User: Which surface of the target does this minibinder cover? The target is a dodecin domain-containing protein from Bacillota.

Target sequence: MAVVKVLNVVGDSTVSWEDAIHKAVEEAAKTIDNISGIEVVNQTANVKNGKIVEYKANIQIAYRADQGLD

Starting binder sequence: DPIVVLAAVRLPDREVVLTRRGRRYAVVVALRDPDGDPDTYRRSLTLDFEEEDERLARRLYAAFAGMPPAEAERAVTNSAAIQALLDRLSQ

Structure prediction before any mutation:
Amino acid sequence: MAVVKVLNVVGDSTVSWEDAIHKAVEEAAKTIDNISGIEVVNQTANVKNGKIVEYKANIQIAYRADQGLD
Amino acid sequence: DPIVVLAAVRLPDREVVLTRRGRRYAVVVALRDPDGDPDTYRRSLTLDFEEEDERLARRLYAAFAGMPPAEAERAVTNSAAIQALLDRLSQ
Repeated sequence: MAVVKVLNVVGDSTVSWEDAIHKAVEEAAKTIDNISGIEVVNQTANVKNGKIVEYKANIQIAYRADQGLD
Repeated sequence: DPIVVLAAVRLPDREVVLTRRGRRYAVVVALRDPDGDPDTYRRSLTLDFEEEDERLARRLYAAFAGMPPAEAERAVTNSAAIQALLDRLSQ
């Protein structure tokens, strides 16, 4: 049985929650080969003049470590 | 600055809170885990407003306090849905 590790990442975007999450996962994938899942823990946004100007997503990225701990 | 709770409601499917910290307001919506402990939340949204948007923040709190569960779920998880709600509440 392999060990599952979790990385906590905050992504941000001026466009959407989805874009914030996508960018955070892309960044993690640069150093992690075996991402097995993600979970959105919470979402925040800043509102100015009635419009959302910044989206942030706090996510947990799960990945498997097949041999030893990375 | 301390966080001051201005309003809060606990509903079967969610908790909604309006807070102030200094000159800023926040609306927090926490969706309950239907299979978990009553105080367990599966997802949350926080919108942070500048003081100029106080009326909008208060209206958003009231909207989340009164809307059907399916609408609340959509607004928490969908960027277009929450912005559309803000637009309607802004006039």

Expert: It covers an exposed strand edge from target Val40 to Lys48, the turn that follows, and a neighboring patch around Trp17, Ile52 and Tyr55. The binder's fourth strand pairs with that edge through backbone hydrogen bonds, while its third helix lies over the patch. All structures and binding outcomes here are computed predictions, not laboratory measurements.

User: Take each variant against the incumbent, the best design so far. What does T46M do in the pairing strand?

Expert: It is predicted to bind about as well, so the start remains the incumbent. Methionine gives up threonine's contact with target Thr44 but keeps the backbone bonds to Gln43 and Ala45, which may matter more here than the side chain.

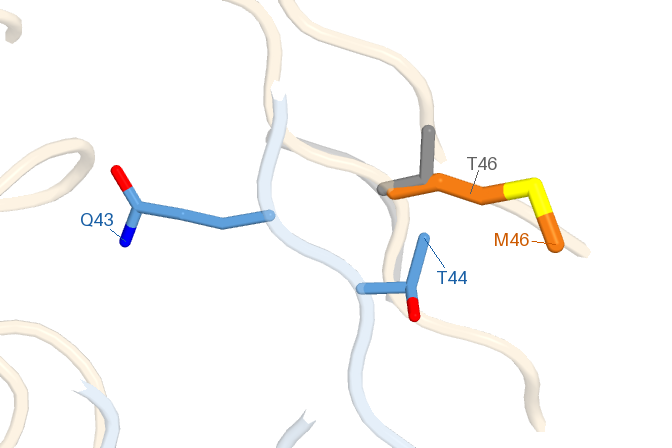
T46M beside target Gln43 and Thr44, with the old side chain gray, the new one orange and target residues blue. Only one of the repeated predictions is pictured each time, with dashes for its possible hydrogen bonds; a bond that most other predictions lack is treated as absent in the text.

User: What about D48Y in that strand, with N78G in a loop?

Expert: This variant is predicted to bind better and becomes the incumbent. Binder Tyr48 keeps the backbone bonds to target Ala45 and Val47 and rests against Thr44, which binder Thr46 releases. Binder position 78 only grazes the target before and after, though neighboring Ser79 gains a hydrogen bond to target Glu18. An aromatic ring may cover the strand better than aspartate, but neither replacement can be credited alone.

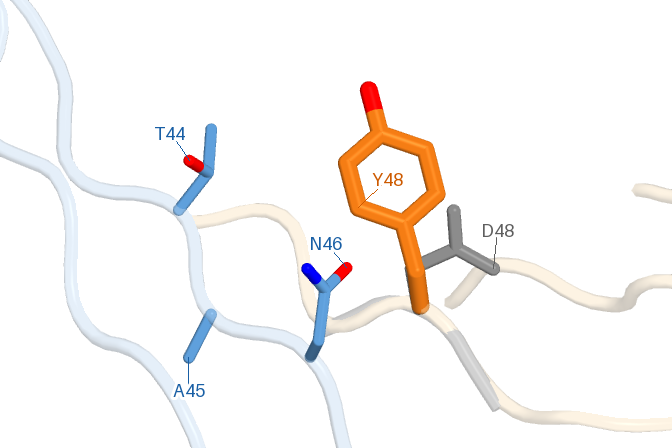
D48Y with target Thr44, Ala45 and Asn46.

User: How does Q83N fare in the third helix?

Expert: It is superior by the score and is carried forward. Glutamine lies against target Lys51 and bonds to the backbone of Gly50 and Ile52; the shorter asparagine bonds to Tyr55 instead. Backbone hydrogen bonds also appear between binder Thr77 and target Gln43, and between binder Ser79 and target Glu18, suggesting that the shorter amide lets this region settle more snugly.

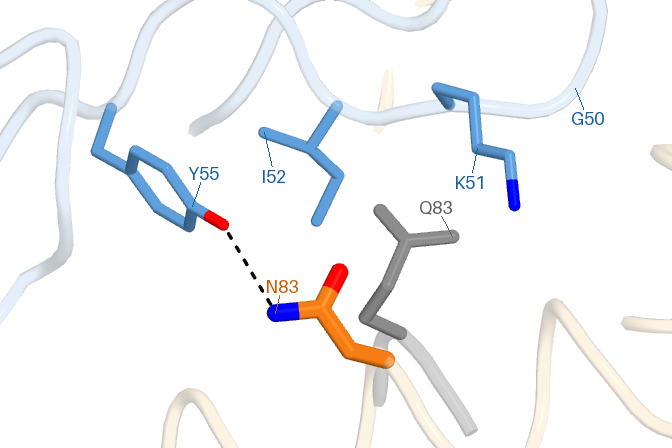
Q83N among target Gly50, Lys51, Ile52 and Tyr55.

User: And L47V in the pairing strand, with S79M in the third helix?

Expert: The pair is far less likely to bind, by the model. Binder Leu47 nestles against target Trp17, Ala45 and Val47, whereas valine only skims the latter two. Methionine touches target Trp17 and Glu18 but loses serine's hydrogen bonds to them, and binder Asn83 lets go of target Tyr55. Lost nonpolar contact and lost polar bonds could both contribute.

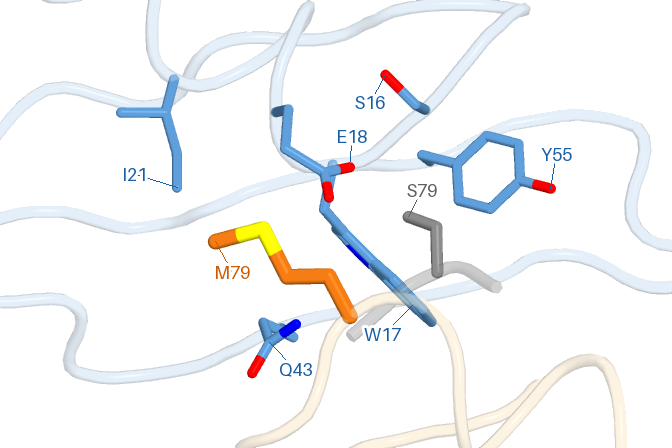
S79M with nearby target residues, including Ser16, Trp17 and Glu18.

User: What happens with L56S in the first helix and I82L in the third?

Expert: They are predicted to destabilize the complex. Serine largely gives up leucine's contact with target Gly50. Binder Leu82 still touches target Trp17 and adds Ile52, but binder Leu47 loses its own contact with that tryptophan. Either an uncovered turn or a rearranged hydrophobic cluster might be responsible.

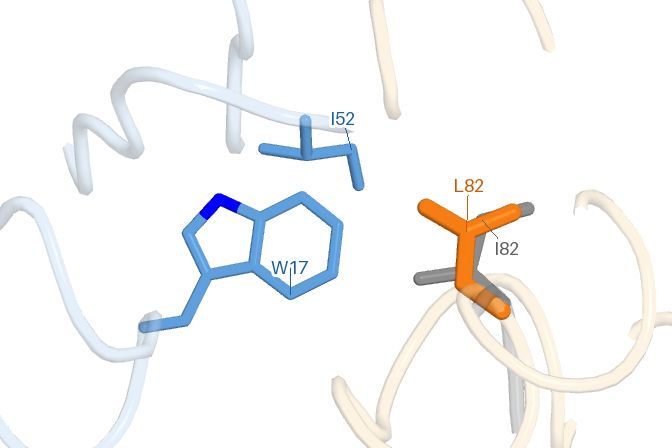
I82L beside target Trp17 and Ile52.

User: What does the loop replacement D37G do?

Expert: Predicted binding is essentially unchanged, and the incumbent stays. Neither aspartate nor glycine makes lasting contact with the target here.

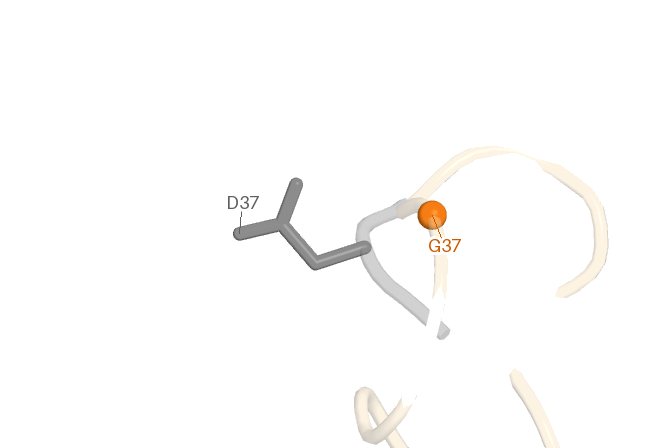
D37G, with no target residue near enough to draw.

User: How about F49W in the pairing strand, together with N83R?

Expert: This variant is inferior by the score. Tryptophan touches target Val47 as phenylalanine does, and arginine keeps the bond to target Tyr55 while reaching the backbone of Val15. Binder Glu50 and Glu51 gain contacts too, but binder Leu47 separates from target Trp17, and binder Asp53 from target Asn49. The larger side chains may shift the fit, though their effects cannot be separated.

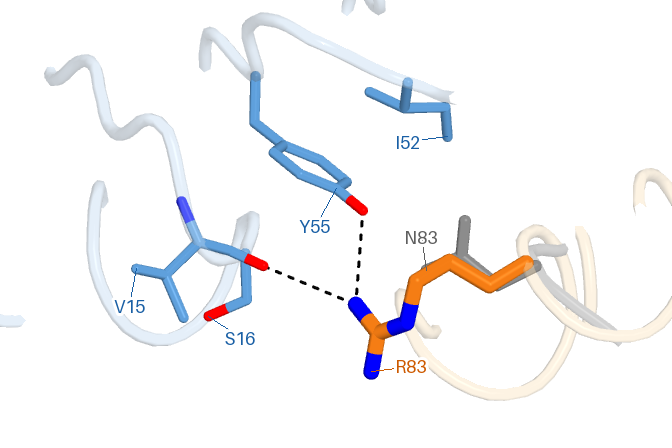
N83R with target Val15, Ser16, Ile52 and Tyr55.

User: What does I82W do by itself?

Expert: It is predicted to bind far worse. Tryptophan reaches target Ile52 as well as Trp17, yet binder Leu47 loses contact with target Val47, binder Ser79 with target Ser16, and binder Thr77 its bond to target Gln43. The bulky ring probably wedges the surrounding interface apart.

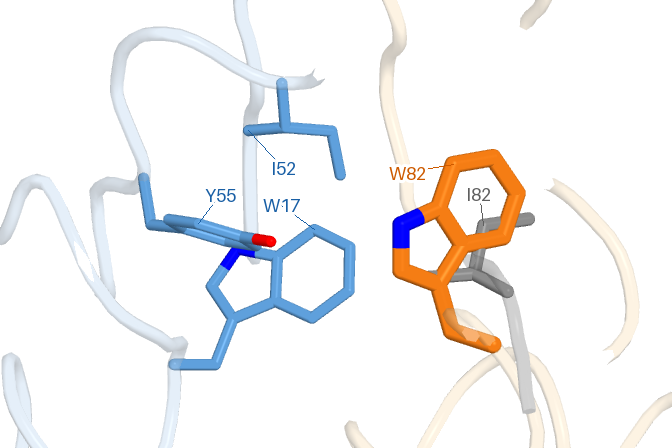
I82W among target Trp17, Ile52 and Tyr55.

User: And S44R, in the pairing strand?

Expert: It is about level by the score and is not kept. Arginine makes the same backbone bonds to target Val41 and Gln43 as serine, and such bonds need no particular side chain.

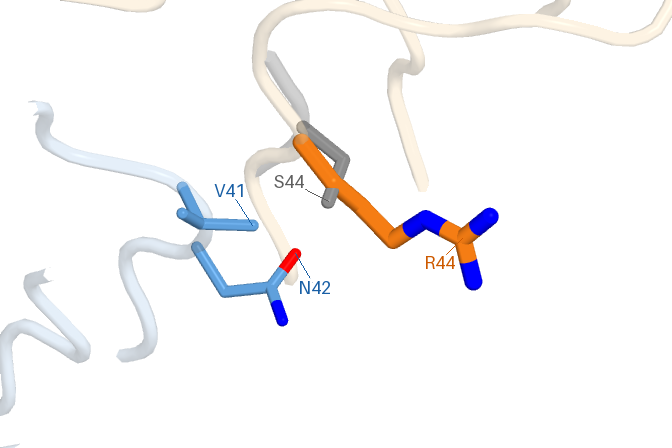
S44R beside target Val41 and Asn42.

User: What comes of D53Q in a loop, with V76F in the second helix?

Expert: The variant is less likely to bind, by the model. Glutamine keeps aspartate's bonds to the backbone of target Asn49 and Gly50, adds Val47, and leans on Lys48 instead of Asn49. Phenylalanine, like valine, hardly meets the target. Meanwhile binder Leu56 leaves target Gly50, and binder Thr77 loses its bond to target Gln43. Extra size at either site could be the cause.

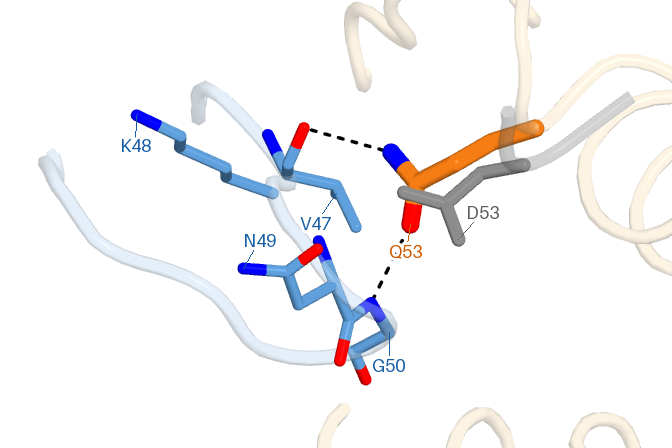
D53Q with target Val47, Lys48, Asn49 and Gly50.

User: How does S44Q compare?

Expert: It is predicted to bind much like the incumbent, which stays. Backbone pairing with target Val41 and Gln43 again persists, so this position appears to accept polar side chains of quite different lengths.

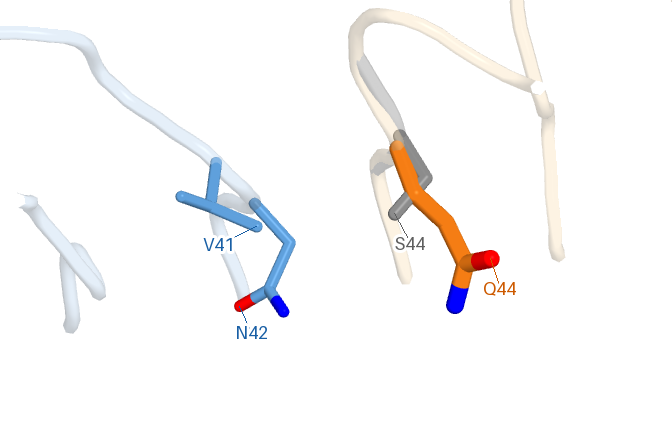
S44Q beside target Val41 and Asn42.

User: What about S79N?

Expert: It is predicted to destabilize the complex greatly. Asparagine still touches target Ser16 and gains a bond to Tyr55, but forfeits serine's hydrogen bonds to Trp17 and Glu18. The paired strand also loses contacts with target Val40 and Val41. Since asparagine is polar too, serine's small size and hydroxyl placement seem to be what suits this site.

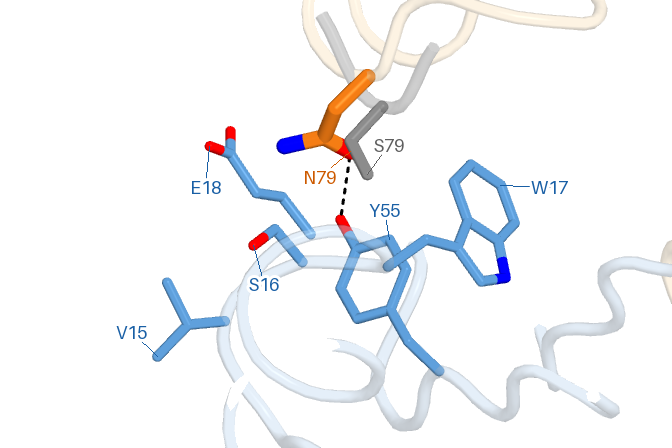
S79N with target residues including Ser16, Trp17, Glu18 and Tyr55.

User: And R43V in the pairing strand, with E50V in the following loop?

Expert: Together they are predicted to bind worse. Binder Arg43 lies along target Val40 and hydrogen-bonds to Gln43; valine is short, lacks a polar tip and scarcely reaches the target. Binder Val50 engages more than glutamate does, touching target Asn46 and Lys48 and pairing with the Val47 backbone. Losing arginine may outweigh those gains, but no variant isolates it.

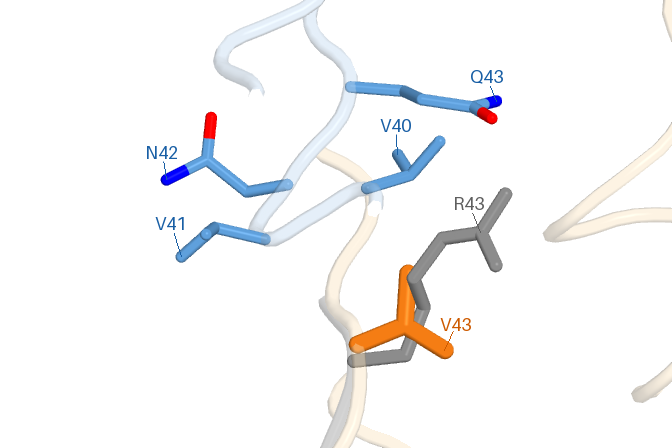
R43V along target Val40, Val41, Asn42 and Gln43.

User: What does R42Y do, earlier in that strand?

Expert: It is about equally likely to bind, by the model, and is not adopted. Either side chain only brushes target Val40 and Val41.

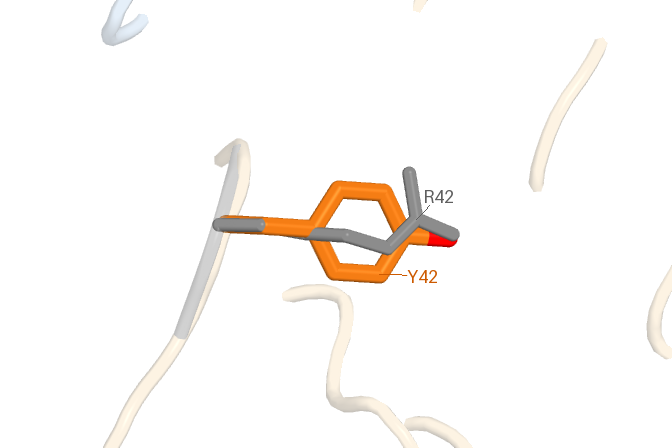
R42Y, with no target residue close enough to show.

User: What if V28T, in the third strand, accompanies S44R?

Expert: The result is comparable by the score, so the incumbent stands. Binder position 28 has no persistent target contact either way, and binder Arg44 preserves the backbone pairing with target Val41 and Gln43.

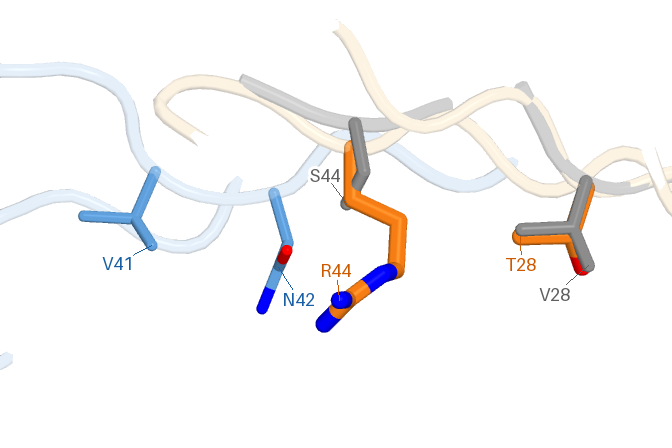
S44R and V28T, with target Val41 and Asn42.

User: How does V76A fare?

Expert: It is more likely to bind, by the model, and becomes the incumbent. Valine grazes target Trp17 and Gln43, and alanine grazes only Gln43. The contacts do not explain the gain.

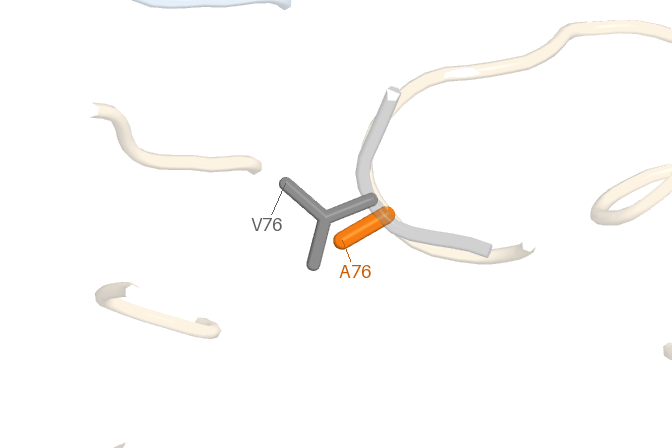
V76A, with no target residue within drawing range.

User: And E15K, in the second strand?

Expert: It is predicted to leave the complex about as stable, and is not kept. The charge reversal falls at a position with no sustained target contact.

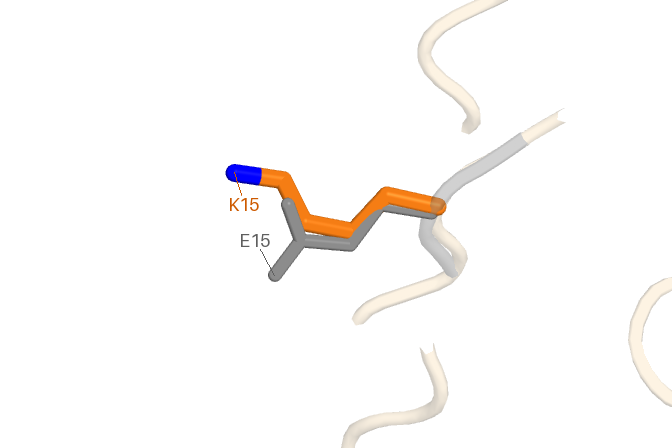
E15K, with no target residue near enough to appear.

User: Which design is best overall?

Expert: The one carrying D48Y, V76A, N78G and Q83N. It is predicted to bind far better than the start, and its interface is modelled with confidence.

Final binder sequence: DPIVVLAAVRLPDREVVLTRRGRRYAVVVALRDPDGDPDTYRRSLTLYFEEEDERLARRLYAAFAGMPPAEAERAATGSAAINALLDRLSQ

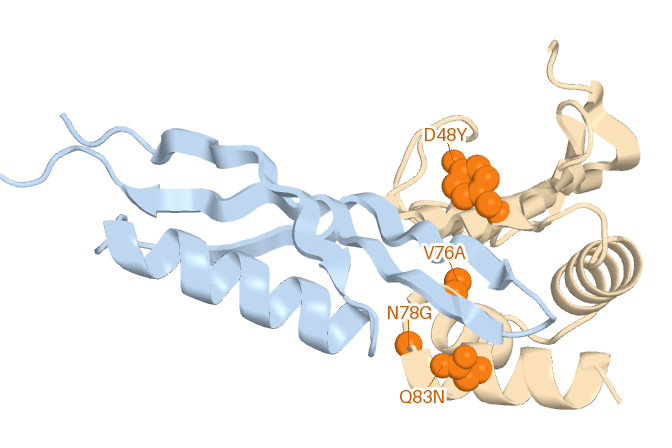
The whole final complex, with the target pale blue, the binder pale orange and side chains that differ from the start as orange spheres.

User: What does this target want from a binder?

Expert: The predictions favor a strand whose backbone, at binder positions 44, 46 and 48, pairs with target Val41, Gln43, Ala45 and Val47. Side chains can vary at 44 and 46, while binder Leu45, Leu47 and Phe49 give nonpolar cover to target Trp17 and Val47. Binder Arg43 supplies reach and a polar tip at one end, and binder Asp53 and Leu56 hold the target's turn at the other. Support for Arg43, Leu47, Phe49, Asp53 and Leu56 comes only from paired replacements, as it does for binder Tyr48 and Gly78.

Single replacements speak more clearly around the target's Trp17 patch. There the predictions favor compact binder residues: a small hydroxyl at Ser79, a moderate aliphatic side chain at Ile82, a short amide at Asn83 facing target Tyr55, and alanine at 76. Above all, they disfavor enlarging position 79 or placing a bulky ring at 82, where new local contacts come with losses elsewhere in the interface.